# Minibinder variants against arsenate reductase from Vibrionaceae

Target sequence: MKILFICRHNSCRSILAEAIAKRFLPDRFEVRSAGSEPLGELHPYISNYIEAMGLFPCDFRSKSWEELTDYHPDIVISVCDQQHGEACPNWLADGIRVNWDINNPLEDSVSQQEFDELCHKASASLKQRIDKLSGYYFENMERDEIIRALENLHDR

Starting binder sequence: GLSPEERLELLERRFRQYLTARKRLIEDFYADAGGPSEEEQRRADERAERQLREIEEARRAAQQ

Predicted starting complex, target first:
Amino acid sequence: MKILFICRHNSCRSILAEAIAKRFLPDRFEVRSAGSEPLGELHPYISNYIEAMGLFPCDFRSKSWEELTDYHPDIVISVCDQQHGEACPNWLADGIRVNWDINNPLEDSVSQQEFDELCHKASASLKQRIDKLSGYYFENMERDEIIRALENLHDR
Amino acid sequence: GLSPEERLELLERRFRQYLTARKRLIEDFYADAGGPSEEEQRRADERAERQLREIEEARRAAQQ
Repeated sequence: MKILFICRHNSCRSILAEAIAKRFLPDRFEVRSAGSEPLGELHPYISNYIEAMGLFPCDFRSKSWEELTDYHPDIVISVCDQQHGEACPNWLADGIRVNWDINNPLEDSVSQQEFDELCHKASASLKQRIDKLSGYYFENMERDEIIRALENLHDR
Repeated sequence: GLSPEERLELLERRFRQYLTARKRLIEDFYADAGGPSEEEQRRADERAERQLREIEEARRAAQQ
């Protein structure tokens, strides 16, 4: 099962999602991330957080979804708000697409302390959803069942 | 550039932030997994040792 996490810049939330999913999902899942307007580098605060997980920041890269034409995700998860102005490309949207409303650690942050609190909140929200995801075998489910399952992972 | 005292404060602040993030991750994400792997623990220890050496070097510079 191939998952793609997307957001606008691919420098914070979608990178966190990729890192957490790669660490805590079973090997039957393949995970990548990308952005519509990638910054080309990770935010330094995210790099520090990835190291705190015991992972290598160099394993994660800010990149355009246009680099992933050969990936063919089964599921695309947007971790940005739904109001950003760029639509997902049709060739990427052929898979199942859902949105997870994850707080933006950078939107309100001006200090490292504020960022650390917001980053942990975002990461915990992602981890909760990813832990529930690990219990599913999507190949045994209809498309509408998969969409409902992915949309109802929060608050548990 | 930063003064030696400013550099020391920056490095100490970054180390505290790393330790806080690490503690929260262990408590919140690894509880049912038996904790971080041995390799993850080794990487964390190596990073902490590197940061402590940088702090000691900065402390010596600030005393000159």

All structures and binding outcomes described here were computed, and none was measured.

## Binder Phe29 and Glu40

Round 1 tested p.Phe29Trp, which lost on predicted affinity to the starting design, the initial reference. On binder helix 1, Phe29 had nestled among target Ile20, Phe24, His120, Ser123, Ala124 and Lys127, with a backbone hydrogen bond to Lys127. The tryptophan variant could not be placed reliably, suggesting that the larger ring did not fit this pocket.

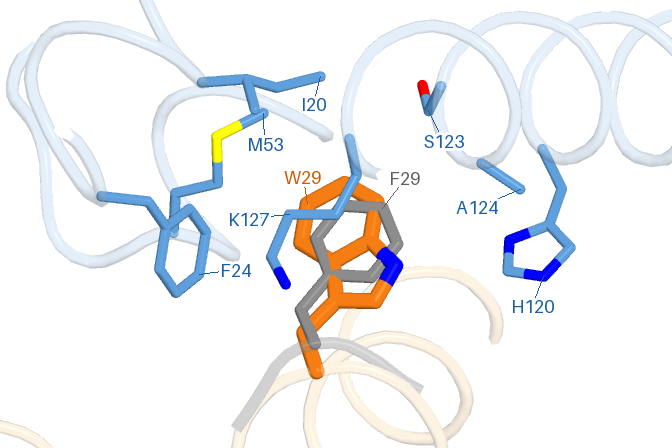
p.Phe29Trp, with the old side chain in gray, the new one in orange, and target residues including Ile20, Phe24 and His120 in blue. The close-ups each come from a single predicted structure, whose polar contacts are dashed; only those that persist from model to model count as bonds in the text.

In round 2, p.Glu40Gly left computed affinity about the same, and the reference was kept. Glu40, on binder helix 2, had formed a salt bridge with target Arg23, whereas glycine only grazed target Glu51, Gly54 and Phe56. The binder shifted, and its Tyr18 left target Ala52 to hydrogen-bond with Asp116, which may have offset the lost bridge.

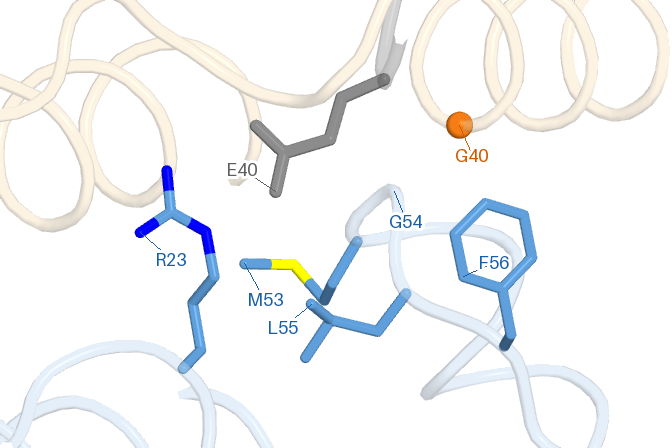
p.Glu40Gly beside target Arg23, Gly54 and Phe56.

Round 3's p.Glu40Asn counted as a loser for predicted binding. Asparagine is shorter than glutamate and lacks the charge that had paired with target Arg23, and no dependable pose emerged. Since glycine had given up that salt bridge without penalty, the contacts did not explain the loss.

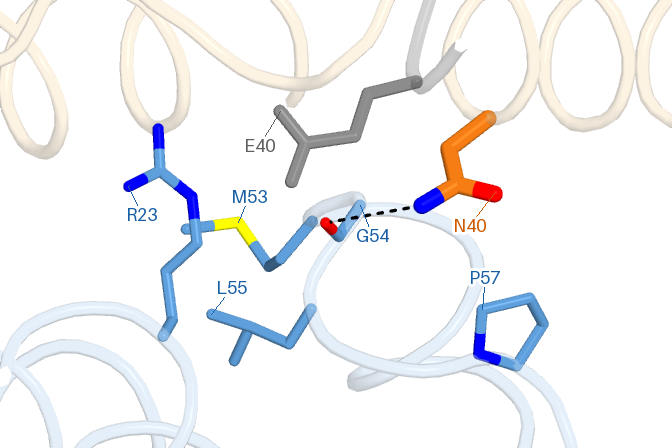
p.Glu40Asn with target Arg23, Gly54 and Leu55.

The note on p.Glu40Gln in round 4 was that modelled affinity stayed roughly as it was, so it was not adopted. Glutamine traded the salt bridge for a hydrogen bond to the backbone of target Leu55 and lay against Gly54 and Phe56 in the same loop. The pose moved, and binder Arg14 gained a possibly compensating salt bridge with target Glu117.

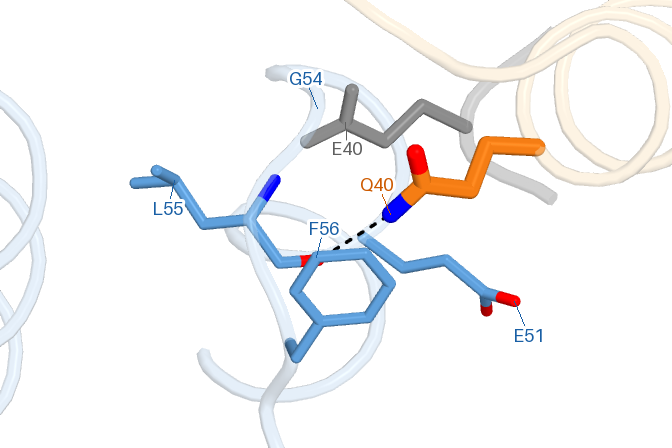
p.Glu40Gln near target Gly54, Leu55 and Phe56, with the old binder laid onto the new pose.

With p.Phe29Ala in round 5, the predicted association deteriorated sharply. A methyl group replaced the ring that had reached from target Ile20 and Phe24 across to His120 and Lys127, and the binder found no convincing position. Alanine probably left the pocket largely empty, which together with the tryptophan result pointed to a narrow size preference.

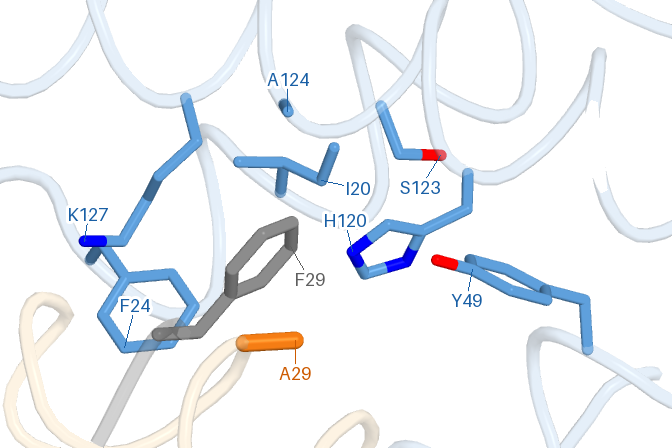
p.Phe29Ala laid onto the earlier design's pose, amid target Ile20, Phe24, His120 and Lys127.

## Helix 1 near target Ala52 and Gln112

Against the reference, round 6's p.Arg22Trp lost heavily on predicted affinity. Binder Arg22 had rested on target Ala52 and hydrogen-bonded to its backbone. The variant had no trustworthy pose, perhaps because a rigid indole could not follow the path of the flexible, polar arginine.

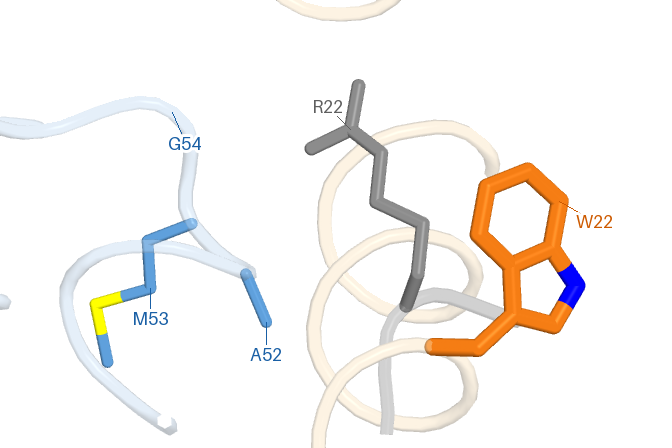
p.Arg22Trp laid onto the earlier design's pose, beside target Ala52, Met53 and Gly54.

In round 7, p.Arg22Leu lowered computed affinity for the target. Leucine's side chain cannot hydrogen-bond to target Ala52, and the placement was again uncertain. That bond had also vanished in rounds 2 and 4 at no cost, so the position may simply have suited a charged, flexible residue better than a hydrophobic one.

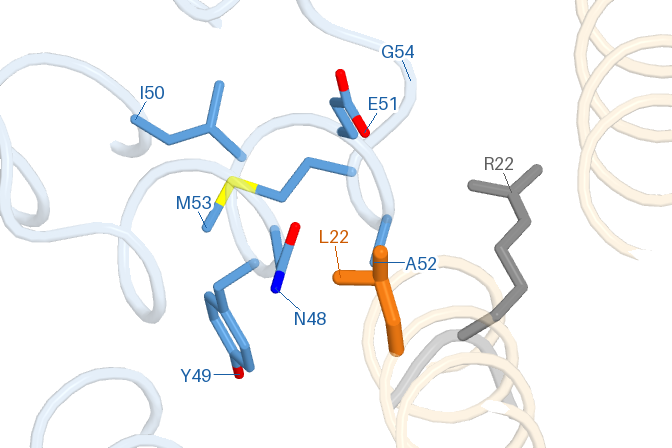
p.Arg22Leu laid onto the earlier design's pose, along target Asn48 to Gly54.

Round 8's p.Gln17Ser counted as a winner for predicted binding by a wide margin and became the reference. Binder Gln17 had only leaned on target Gln112. Serine kept that contact and hydrogen-bonded to both Gln112 and Asp116, while binder Arg14 and Tyr18 picked up contacts with target Asn48. The short hydroxyl side chain probably let this part of helix 1 settle closer to the target.

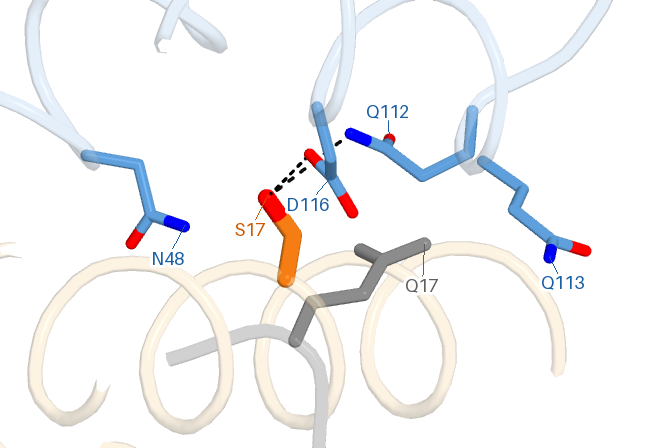
p.Gln17Ser with target Asn48, Gln112 and Asp116.

For p.Tyr18Phe in round 9, the verdict was improved modelled affinity, and it joined Ser17 in the reference. Both rings lay against target Asn48, Glu51 and Ala52. Elsewhere, binder Arg43 gained contact with target Gly54, and binder Arg22 lost its hydrogen bond to target Ala52. Removing the hydroxyl may have made the ring easier to bury, though its unchanged contacts offered no clear explanation.

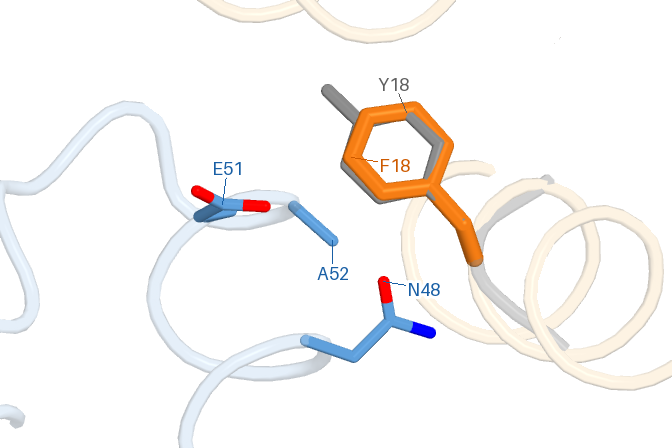
p.Tyr18Phe against target Asn48, Glu51 and Ala52.

## Around target Arg23 and Glu117

With p.Glu40Trp in round 10, the predicted association deteriorated badly. Tryptophan gave up the salt bridge with target Arg23, spread over the Gly54 to Phe56 loop and hydrogen-bonded to the backbones of Glu51 and Leu55. The binder shifted, and its Ser17 lost the bonds to target Gln112 and Asp116. The local gains apparently came at the expense of more valuable contacts on helix 1.

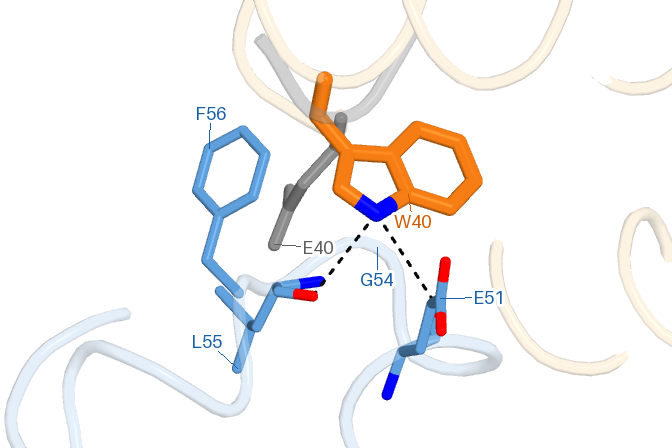
p.Glu40Trp near target Glu51, Leu55 and Phe56, with the old binder laid onto the new pose.

Against the reference, round 11's p.Tyr30Ala fell far behind on predicted affinity. Binder Tyr30 had set its ring against target Phe24 and hydrogen-bonded to the backbone of Met53. Alanine offers neither ring nor hydroxyl, and no reliable complex emerged, suggesting that tyrosine had helped anchor the helix.

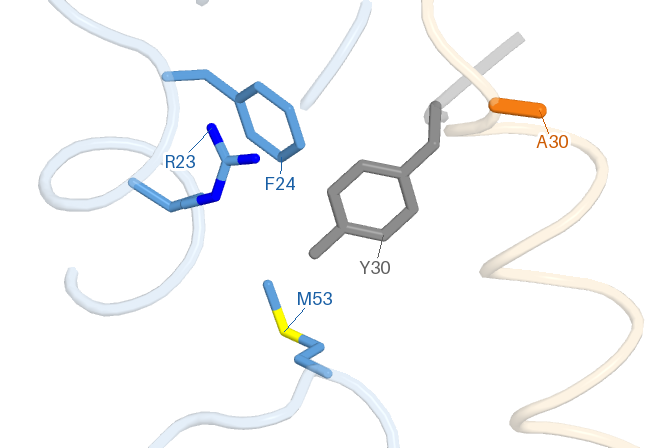
p.Tyr30Ala laid onto the earlier design's pose, with target Arg23, Phe24 and Met53.

In round 12, p.Arg24Ala greatly lowered computed affinity. Binder Arg24 had formed a salt bridge with target Glu117, hydrogen-bonded to the backbone of Asp116 and rested on His120. Alanine made no lasting contact, the pose moved, and binder Ser17 lost its hydrogen bonds. The long cationic side chain seemed to hold helix 1 in register with this acidic patch.

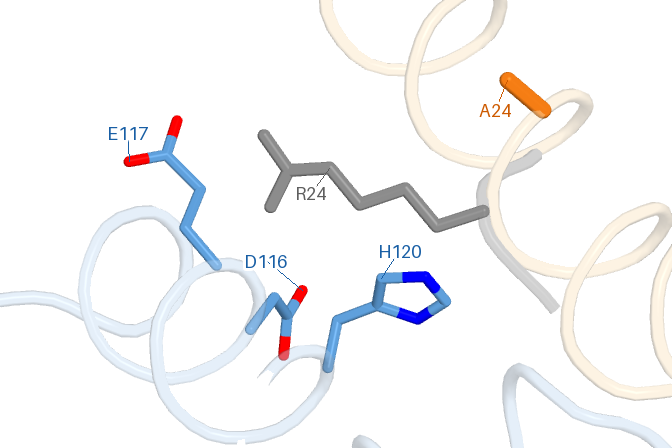
p.Arg24Ala facing target Asp116, Glu117 and His120.

## Helix 1 near target Tyr49 and Asp116

Round 13's p.Ala21Ile counted as neutral for predicted binding and was not carried forward. Binder Ala21 had touched target Tyr49, and isoleucine also reached Tyr45 and Ala52. However, the hydrogen bonds from binder Ser17 to target Gln112 and from binder Tyr30 to target Met53 disappeared, plausibly cancelling the extra hydrophobic contact.

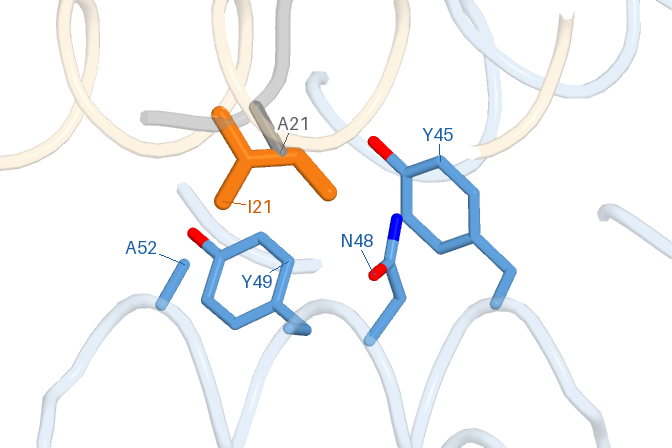
p.Ala21Ile with target Tyr45, Tyr49 and Ala52.

The note on p.Ser17Thr in round 14 was that it weakened modelled affinity. Threonine preserved the hydrogen bonds to target Gln112 and Asp116 and also pressed against Asp116, but binder Arg24 lost its bond to that residue's backbone. The added methyl group may have crowded a close fit.

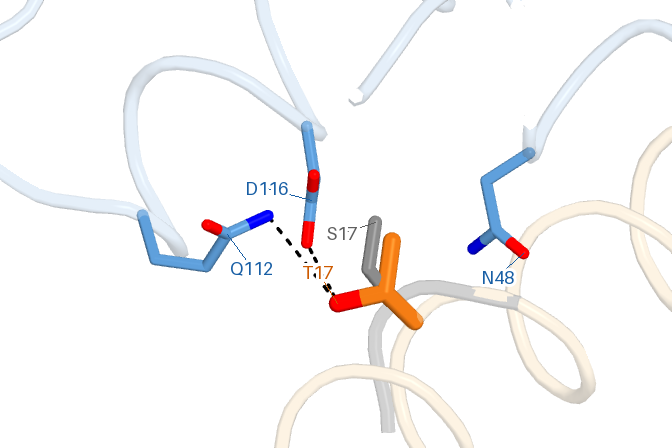
p.Ser17Thr beside target Asn48, Gln112 and Asp116.

With p.Ser17Leu in round 15, the predicted association deteriorated steeply. Leucine touched target Gln113 but lacked the hydroxyl that had bonded to Gln112 and Asp116. Binder Arg24 also lost its bond to target Asp116, and binder Phe29 its contact with target His120. Taken with glutamine and threonine, this implied that position 17 favored both small size and a hydroxyl.

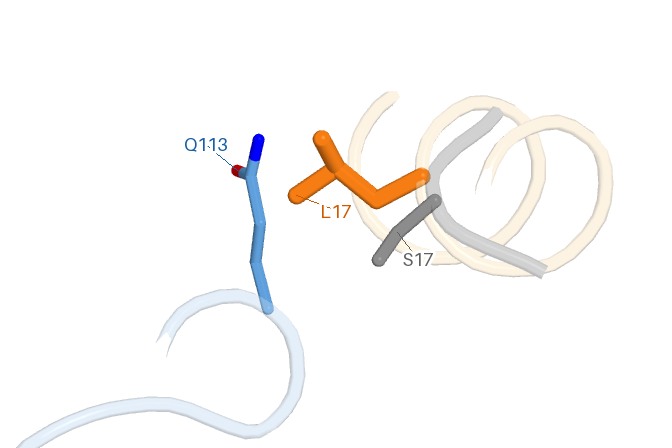
p.Ser17Leu near target Gln113, with the old binder laid onto the new pose.

## Target Glu51 and the pocket beside Phe24

Against the reference, round 16's p.Arg47Ala won on predicted affinity and was carried forward. On binder helix 2, Arg47 had lain against target Glu51 and hydrogen-bonded to the backbones of Glu51 and Leu55. Alanine kept only the packing against Glu51, so the contacts did not explain the gain. Ordering and desolvating the arginine may have cost more than its bonds returned.

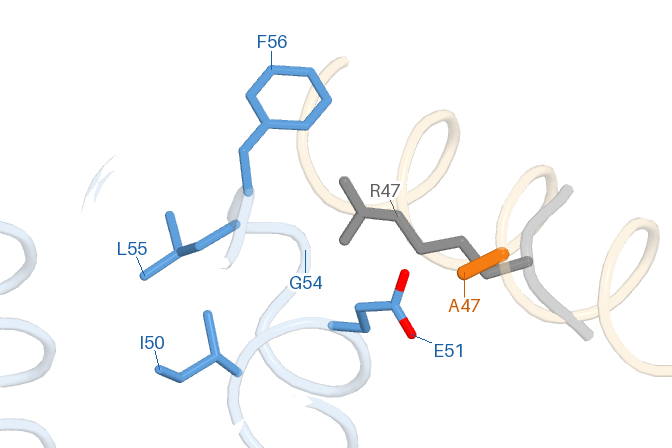
p.Arg47Ala with target Glu51, Gly54 and Leu55.

In round 17, p.Phe29Lys sharply lowered computed affinity, and the reference stood. The phenyl ring had filled the pocket lined by target Ile20, Phe24 and Ala124, whereas the lysine variant had no credible placement. A positive charge was probably unwelcome in this largely nonpolar site, especially next to target Lys127.

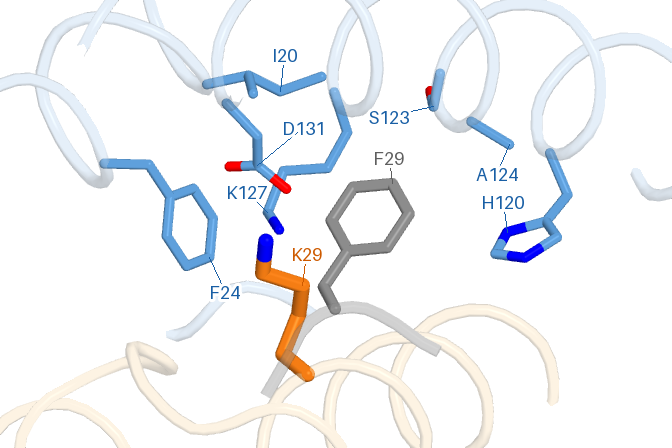
p.Phe29Lys laid onto the earlier design's pose, among target Ile20, Phe24, Ala124 and Lys127.

## The whole interface

The best design combined p.Gln17Ser, p.Tyr18Phe and p.Arg47Ala. It ranked far above the start in predicted binding, and its interface was modelled with confidence.

Final binder sequence: GLSPEERLELLERRFRSFLTARKRLIEDFYADAGGPSEEEQRRADEAAERQLREIEEARRAAQQ

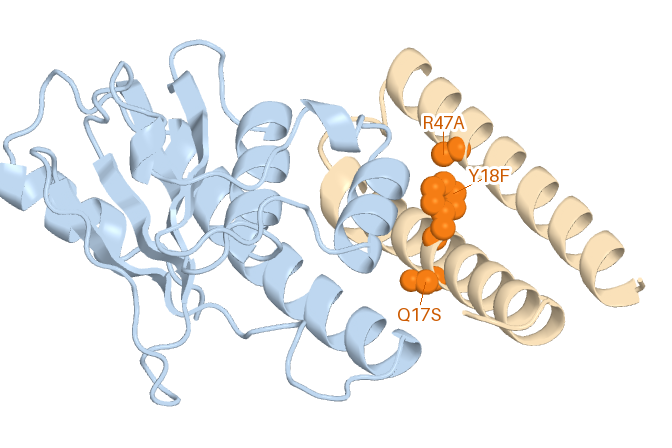
The final complex, with the target in pale blue, the binder in pale orange and the side chains that differ from the start as orange spheres.

On binder helix 1, the predictions favored phenylalanine at position 29, in the pocket around target Ile20, Phe24 and Ala124, and tyrosine at 30, reaching target Phe24 and Met53. They also favored arginine at 24 opposite target Glu117, serine at 17 for hydrogen bonds to target Gln112 and Asp116, and phenylalanine at 18 against target Asn48, Glu51 and Ala52. Position 21 accepted alanine or isoleucine. On helix 2, alanine was preferred to arginine at 47, while position 40 tolerated glutamate, glutamine or glycine in the starting design. Binder Leu25, Asp28 and Arg43 were among the other interface residues, but were never varied.

The predictions argued against a larger, much smaller or positively charged residue at binder position 29, anything bulkier than serine at 17, and alanine at 24 or 30. They also disfavored leucine or tryptophan at 22 and asparagine or tryptophan at 40. Overall, they favored keeping helix 1 seated with its aromatic and polar contacts intact over adding bulk to gain local contacts.